User: The target is acylphosphatase from unclassified Spirochaetota, possibly one domain of it: MARRLILHGRVQGVCCRQYCSTYARNMGLSGAATNLYDGTVEVLLDTDDGIAIERYISALESNPRRVQFYGMIESIDSVDYTGAVRGDYRF

The starting nanobody, numbered sequentially along the chain, is: DVQLQASGGGSVQAGGSLRLSCVASQNIDSFFSFGWYRQVPGSQRERVALITKDETDIAGSVEGRFTISRDNAKNSIYLQMNNLKPEDSAVYYCRALYKSIYWGQGTQVTVSS

Here is the predicted structure of the unmutated complex.
């Protein structure tokens, strides 16, 4: 059981995948981030822990640790994911 | 397509209590999670409380004073706020995580000394 997030906004070419990885590692979450051809970033979280997922999303939105990120996440889609957890930027 | 309507805000003296309600426009049995957030002008929204089917999580700044609950029969999520302090004054927003993230309109809470 994993969770698929799709990040919309100015999210490619702006250190977004590293940003996502930093928060995931800080929270002990495994997964991967991938730049998709439509300009979005896909984040797969290898967990079904609903509290952890909500805390992660909240951290990406508010950036409480002031991690360097040169873009802006404007919206996030979230769905269940049952496939392999793979991506360009593993964490 | 999911609409959330928050209510129950108001003015209260320090030490008082308020109960916020959030009503969803549809059945909430299959929603992933809900939360309450608050925002003071000029600041980012702060997570206050989260609830899933199995668990709750309360922010440390309000632990012991606030509780979150849900009533699936009424498609509703509640935030019980006890022993309110002036620093709890904010606009409170409910949020749902389902197929996407949905936000309700804010409800103002004002706590006076």

Expert: All structures and binding effects discussed here are computed predictions rather than measurements.

User: The first round is S100R, in CDR3, where serine hydrogen-bonds to the backbone of target I76. Does it favour predicted binding or disfavour it?

Expert: Disfavours it, so the parent sequence stays. Arginine lies against target D77 and forms a salt bridge with it, but that apparently fails to repay the lost backbone bond.

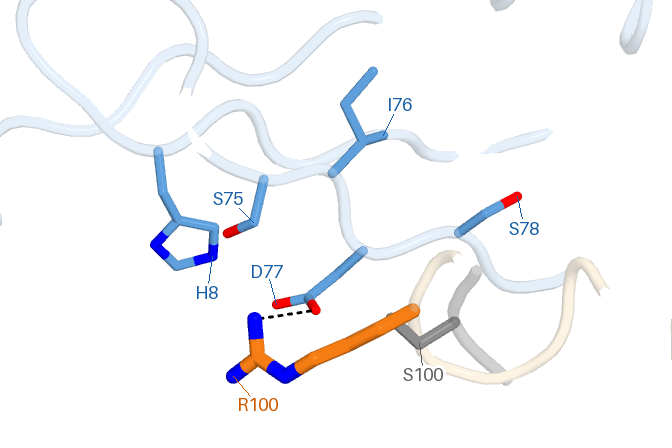
S100R near target I76 and D77, with the old side chain gray, the new one orange and target residues blue. These views use one predicted model apiece and draw its polar contacts as dashes; a bond that most other predictions lack is treated as absent in the text.

User: In CDR1, S33 touches and hydrogen-bonds to target E54. If S33N were the only difference from the parent sequence, would predicted binding remain the same?

Expert: No, it would fall sharply, and the edit is dropped. No reliable bound arrangement emerges. Asparagine can also donate hydrogen bonds, but may be too large for this spot.

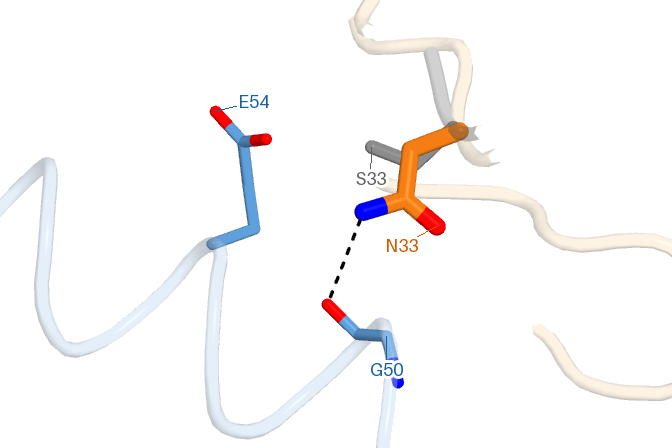
S33N beside target G50 and E54.

User: Binder L97 rests against target E54, I57 and S78, while S100 bonds to the target's I76 backbone. Does L97W+S100Y do anything to binding at all?

Expert: Yes, it greatly weakens predicted binding and is discarded. The complex cannot be modelled with confidence. Two large aromatic side chains may crowd CDR3, though their effects cannot be separated here.

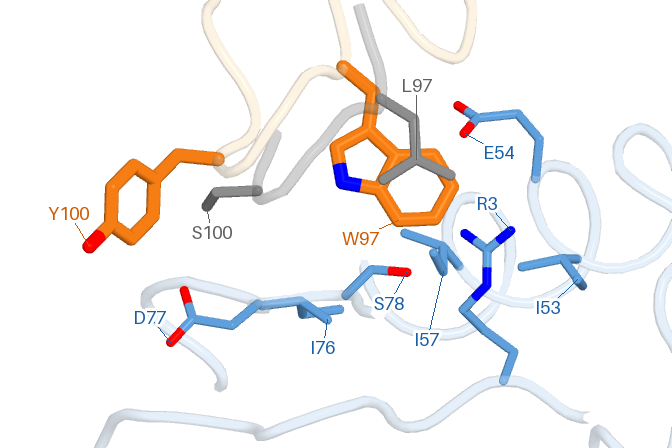
L97W+S100Y near target E54, I57, I76 and S78.

User: R95M+S100K replaces that same serine and the CDR3 arginine that forms salt bridges with target E54 and E61. Does it favour binding or disfavour it?

Expert: It strongly disfavours predicted binding, leaving the parent sequence unchanged. The docking becomes uncertain. Removing a positive charge between two glutamates is a plausible cause, but S100K may contribute.

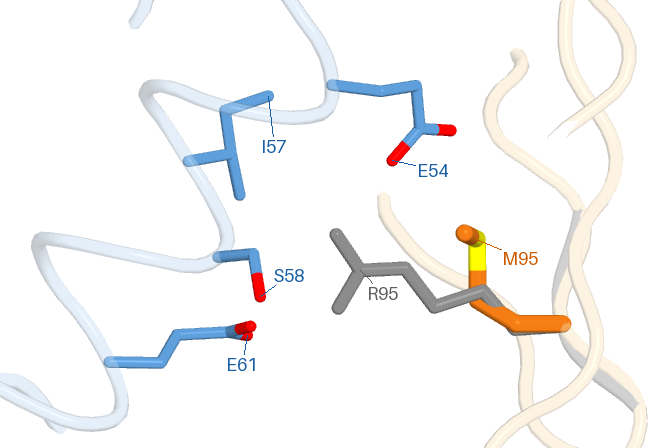
R95M, laid onto the earlier design's pose, with target E54, I57, S58 and E61.

User: E55 in CDR2 sits near the like-charged target D49, and K99 in CDR3 pairs backbone to backbone with target S78. With E55K+K99N, would binding remain the same?

Expert: No, it is predicted to increase, and both edits enter the parent sequence. K55 forms a salt bridge with target D49 and leans on I51, while N99 keeps the backbone bond. Turning repulsion into attraction is an appealing explanation, although neither edit is isolated.

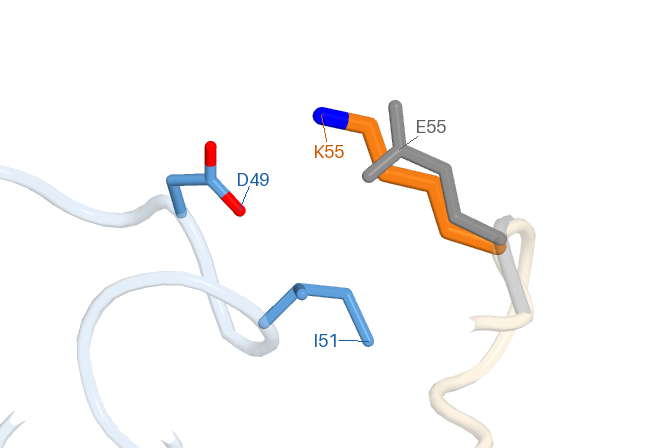
E55K beside target D49 and I51.

User: Does L97W alone, replacing the leucine against target E54, I57 and S78, do anything to binding?

Expert: Yes, predicted binding weakens severely, so leucine stays. Again no dependable complex emerges. Tryptophan is enough to cause this without S100Y, probably because it is too bulky for the space between the target's helix and strand.

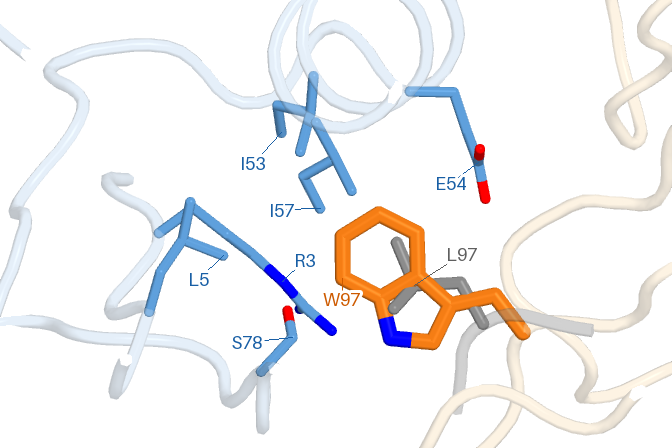
L97W among target R3, E54, I57 and S78.

User: F32 in CDR1 lies against target R3, G50 and I53. Does F32L favour binding or disfavour it?

Expert: Favours it, in the prediction, and it joins the parent sequence. Leucine touches the same three residues, while binder S33 loses its hydrogen bond to target E54 and binder L97 its contact with target S78. A smaller hydrophobic side chain may fit more comfortably, but the contacts do not explain the gain.

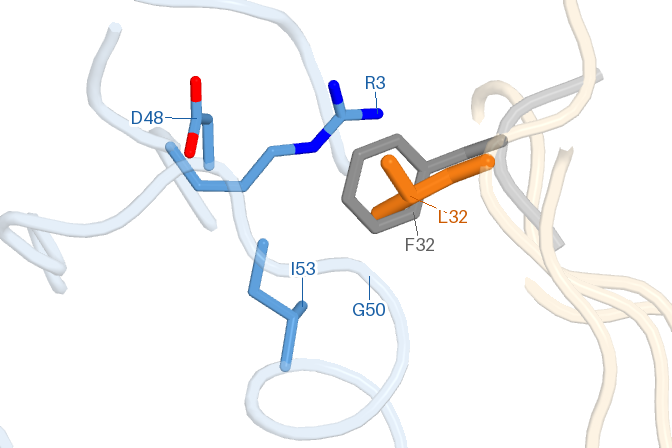
F32L with target R3, G50 and I53.

User: Binder N99 has that backbone bond to target S78. If N99S were the only change, would binding remain the same?

Expert: No, it is expected to decrease, so N99 is retained. Serine only grazes target D77, S78 and V79. The backbone pairing disappears, as does the bond from framework Q44 to the target's S62 backbone. Lysine and asparagine both support the pairing, so the side chain may influence the loop's shape.

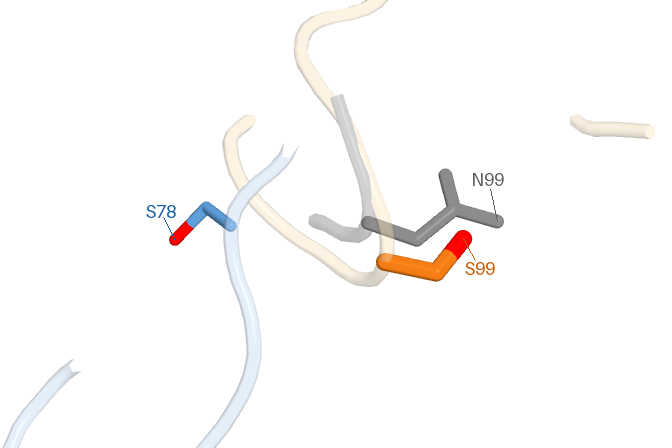
N99S near target S78.

User: Binder R95 bridges target E54 and E61, and binder L97 now rests on target I57. Does R95Y+L97N do anything to binding?

Expert: Yes, it weakens predicted binding greatly and is rejected. Both new residues touch and hydrogen-bond to target E54, and N97 also bonds to target R3 and S78. However, the salt bridges and I57 contact vanish, and framework Y37 and Q44 let go of target E54 and S62. The added hydrogen bonds seem a poor exchange.

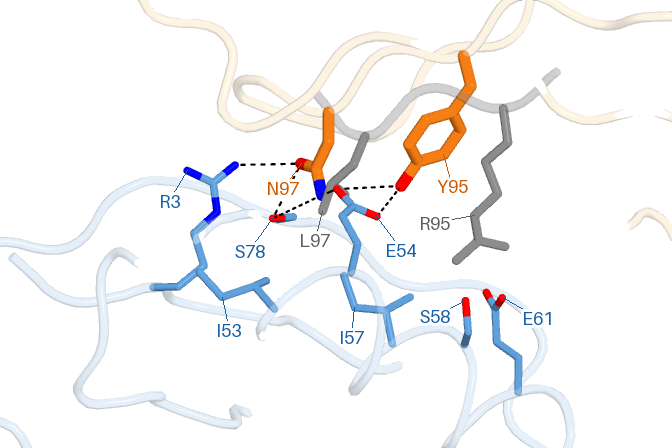
R95Y+L97N with target R3, E54, I57, E61 and S78.

User: Y98 in CDR3 hydrogen-bonds through its backbone to target R3. Does Y98K favour binding or disfavour it?

Expert: The prediction favours it, and K98 enters the parent sequence. The backbone bond persists and no new contact appears, so the contacts leave this improvement unexplained.

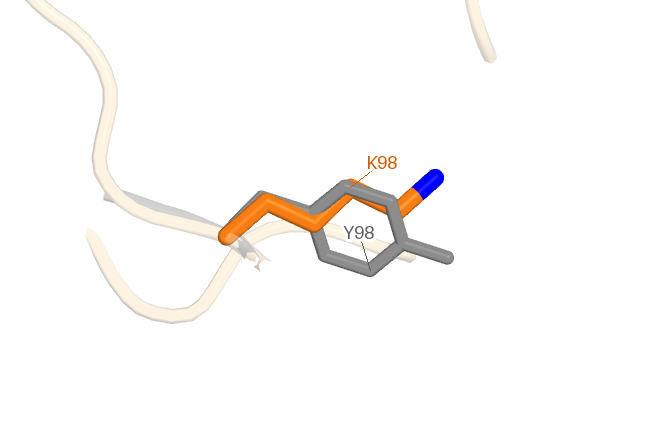
Y98K, with no target residue close enough to be drawn.

User: T52 in CDR2 sits against target G50 and I51. Would binding remain the same with T52S?

Expert: No, modelled binding would decrease, so threonine stays. Serine touches target I51 but no longer G50, and binder Q44 loses its bond to target S62. Threonine's methyl group probably fills the space left by a glycine's lack of a side chain.

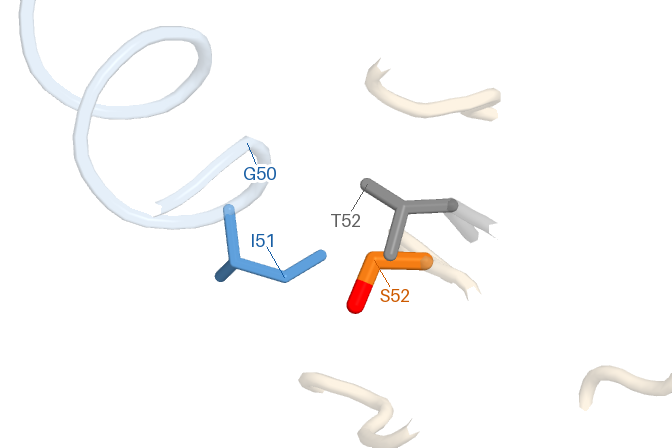
T52S beside target G50 and I51.

User: D57 in CDR2 touches target I51 and forms a salt bridge with target R55. Does D57N do anything to binding at all?

Expert: Not really, it is predicted to be about neutral and is not adopted. Asparagine keeps the I51 contact without the salt bridge, suggesting that this charge pair contributes little.

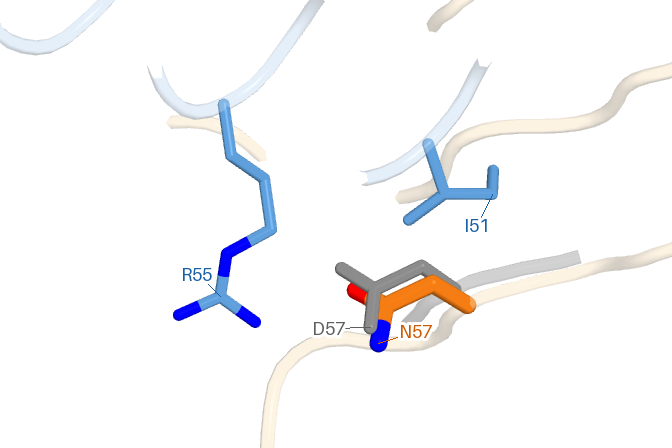
D57N with target I51 and R55.

User: Binder K55 touches target I51 and forms a salt bridge with D49, while binder N99 pairs with the target's S78 backbone. Does K55E+N99K favour binding or disfavour it?

Expert: It heavily disfavours predicted binding, so the parent sequence stands. Reversing the earlier pair puts E55 back beside the negative target D49, while K99 preserves the backbone bond. That points towards charge repulsion, though the two positions again change together.

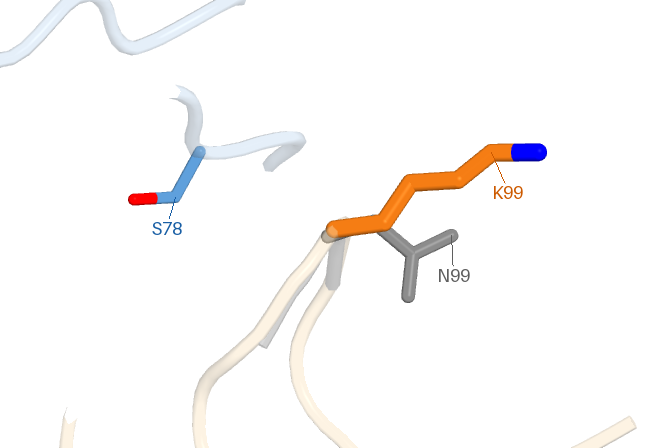
N99K near target S78.

User: Binder S33 now only brushes target G50 and E54, and S100 still bonds to the target's I76 backbone. With S33Y+S100P, would binding remain the same?

Expert: No, it is predicted to drop steeply, and neither edit is kept. Y33 lies against target G50 and E54 and hydrogen-bonds to E54, but P100 makes no lasting contact. Binder N99 gains a contact with target V79, while L32 and K98 lose target R3 and L97 loses target I57. Tyrosine's bulk could shift the loops, and proline has no backbone NH to donate, so either may be responsible.

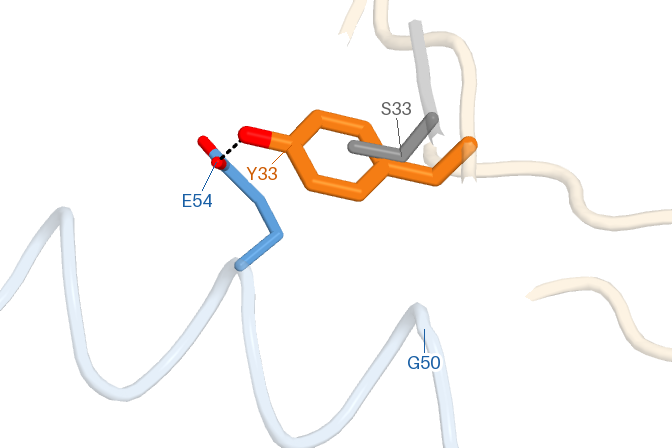
S33Y beside target G50 and E54.

User: Binder L32 covers target R3, G50 and I53, and L97 touches target I57. Does L32Q+L97Y do anything to binding?

Expert: Yes, it markedly weakens predicted binding, and both leucines stay. Q32 hydrogen-bonds to target D80. Y97 lies against target R3, S78 and V79 and bonds to V79 and D80. The old I53 and I57 contacts go, along with those from binder Q44, T52 and K98 that tie to the target's S62 backbone, G50 and R3. The loops appear to trade hydrophobic contact with the helix for less useful polar bonds.

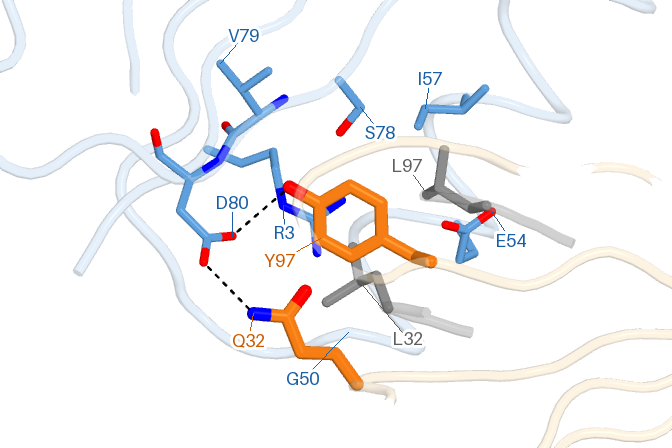
L32Q+L97Y with target R3, G50, I57, V79 and D80.

User: T56 in CDR2 only skims target I51. Does T56W favour binding or disfavour it?

Expert: Neither, it seems from the prediction, so the parent sequence is unchanged. Tryptophan also just skims I51, and its extra bulk probably points away from the interface.

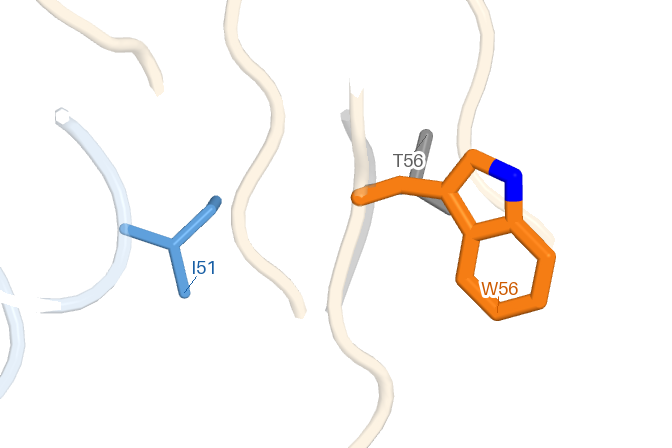
T56W near target I51.

User: D54 in CDR2 has no persistent contact with the target. If D54S were the only difference, would binding remain the same?

Expert: Yes, predicted binding would stay about the same, and the edit is not carried forward. Serine makes no lasting contact either, which likely explains why removing the charge matters little.

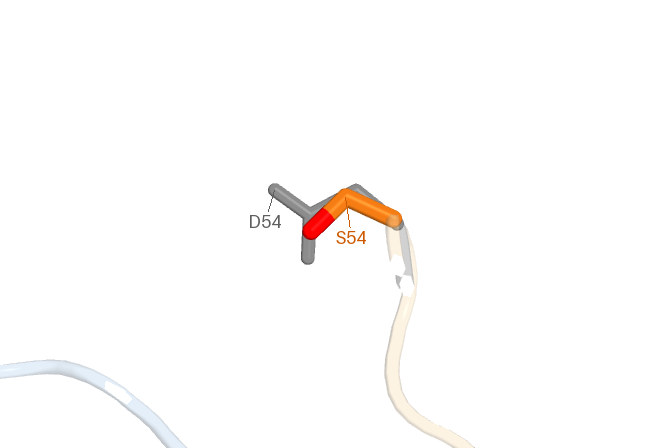
D54S, with no target residue near enough to be drawn.

User: Binder S100 still bonds to the backbone of target I76. Does S100R do anything to binding in the current parent sequence?

Expert: Not really, it is computed to be roughly neutral, so serine stays. Arginine only grazes target I76 and D77, and binder I101 loses its I76 contact. The contacts do not show why the first round's penalty disappears, but an edit's effect can depend on the surrounding sequence.

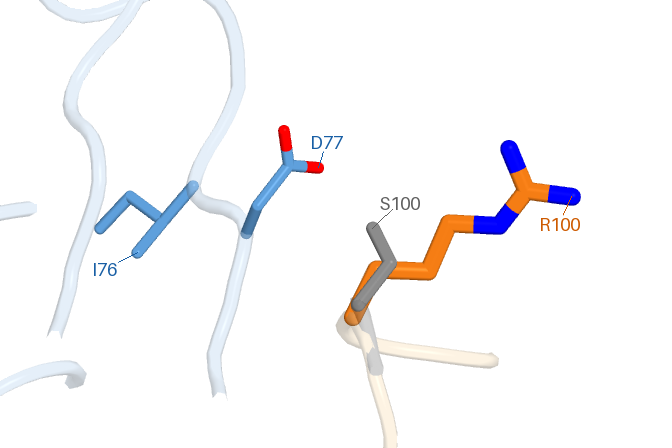
S100R near target I76 and D77.

User: L50 in CDR2 rests on target I51 and E54. Does L50F favour binding or disfavour it?

Expert: Disfavours it, by the prediction, so leucine is retained. Phenylalanine keeps target E54 but loses I51. Binder S33 and Y37 gain hydrogen bonds to target E54 and S58 respectively, while binder K98 loses its bond to target R3. The rigid ring probably fits the helix less well.

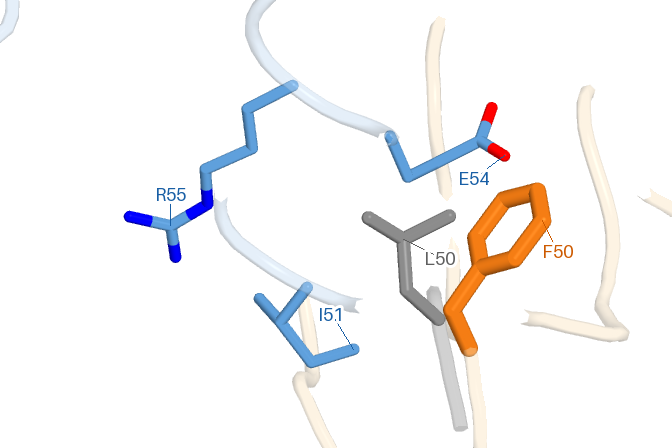
L50F with target I51, E54 and R55.

User: Which design is best overall, and what does this target want from a binder?

Expert: The best carries F32L+E55K+Y98K+K99N, with a confidently modelled interface and far better predicted binding than the start: DVQLQASGGGSVQAGGSLRLSCVASQNIDSFLSFGWYRQVPGSQRERVALITKDKTDIAGSVEGRFTISRDNAKNSIYLQMNNLKPEDSAVYYCRALKNSIYWGQGTQVTVSS

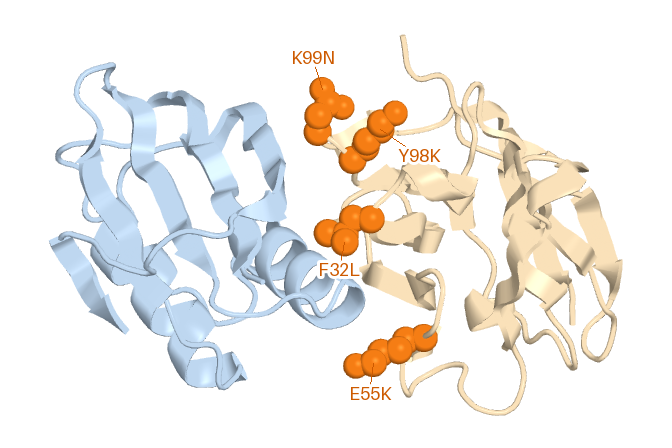
The final complex, with the target pale blue, the binder pale orange and side chains that differ from the start as orange spheres.

The predictions favour modest, largely hydrophobic side chains against the target's helix: binder L32 on G50 and I53, L50 on I51 and E54, T52 on G50 and I51, and L97 on I57. They also favour positive charges facing its acidic residues, with binder K55 at D49 and R95 between E54 and E61, although neither position is edited alone.

In CDR3, the preferred design keeps backbone-mediated bonds from K98, N99 and S100 to target R3, S78 and I76 respectively. Framework Y37 and Q44 add bonds to target E54 and S62. Binder positions 54, 56 and 57 tolerate the edits tried.

The predictions argue against aromatic bulk at binder positions 32, 50 and 97, enlarging S33, and shrinking T52 or N99 to serine. They also caution against giving up hydrophobic contacts or R95's salt bridges merely to add hydrogen bonds.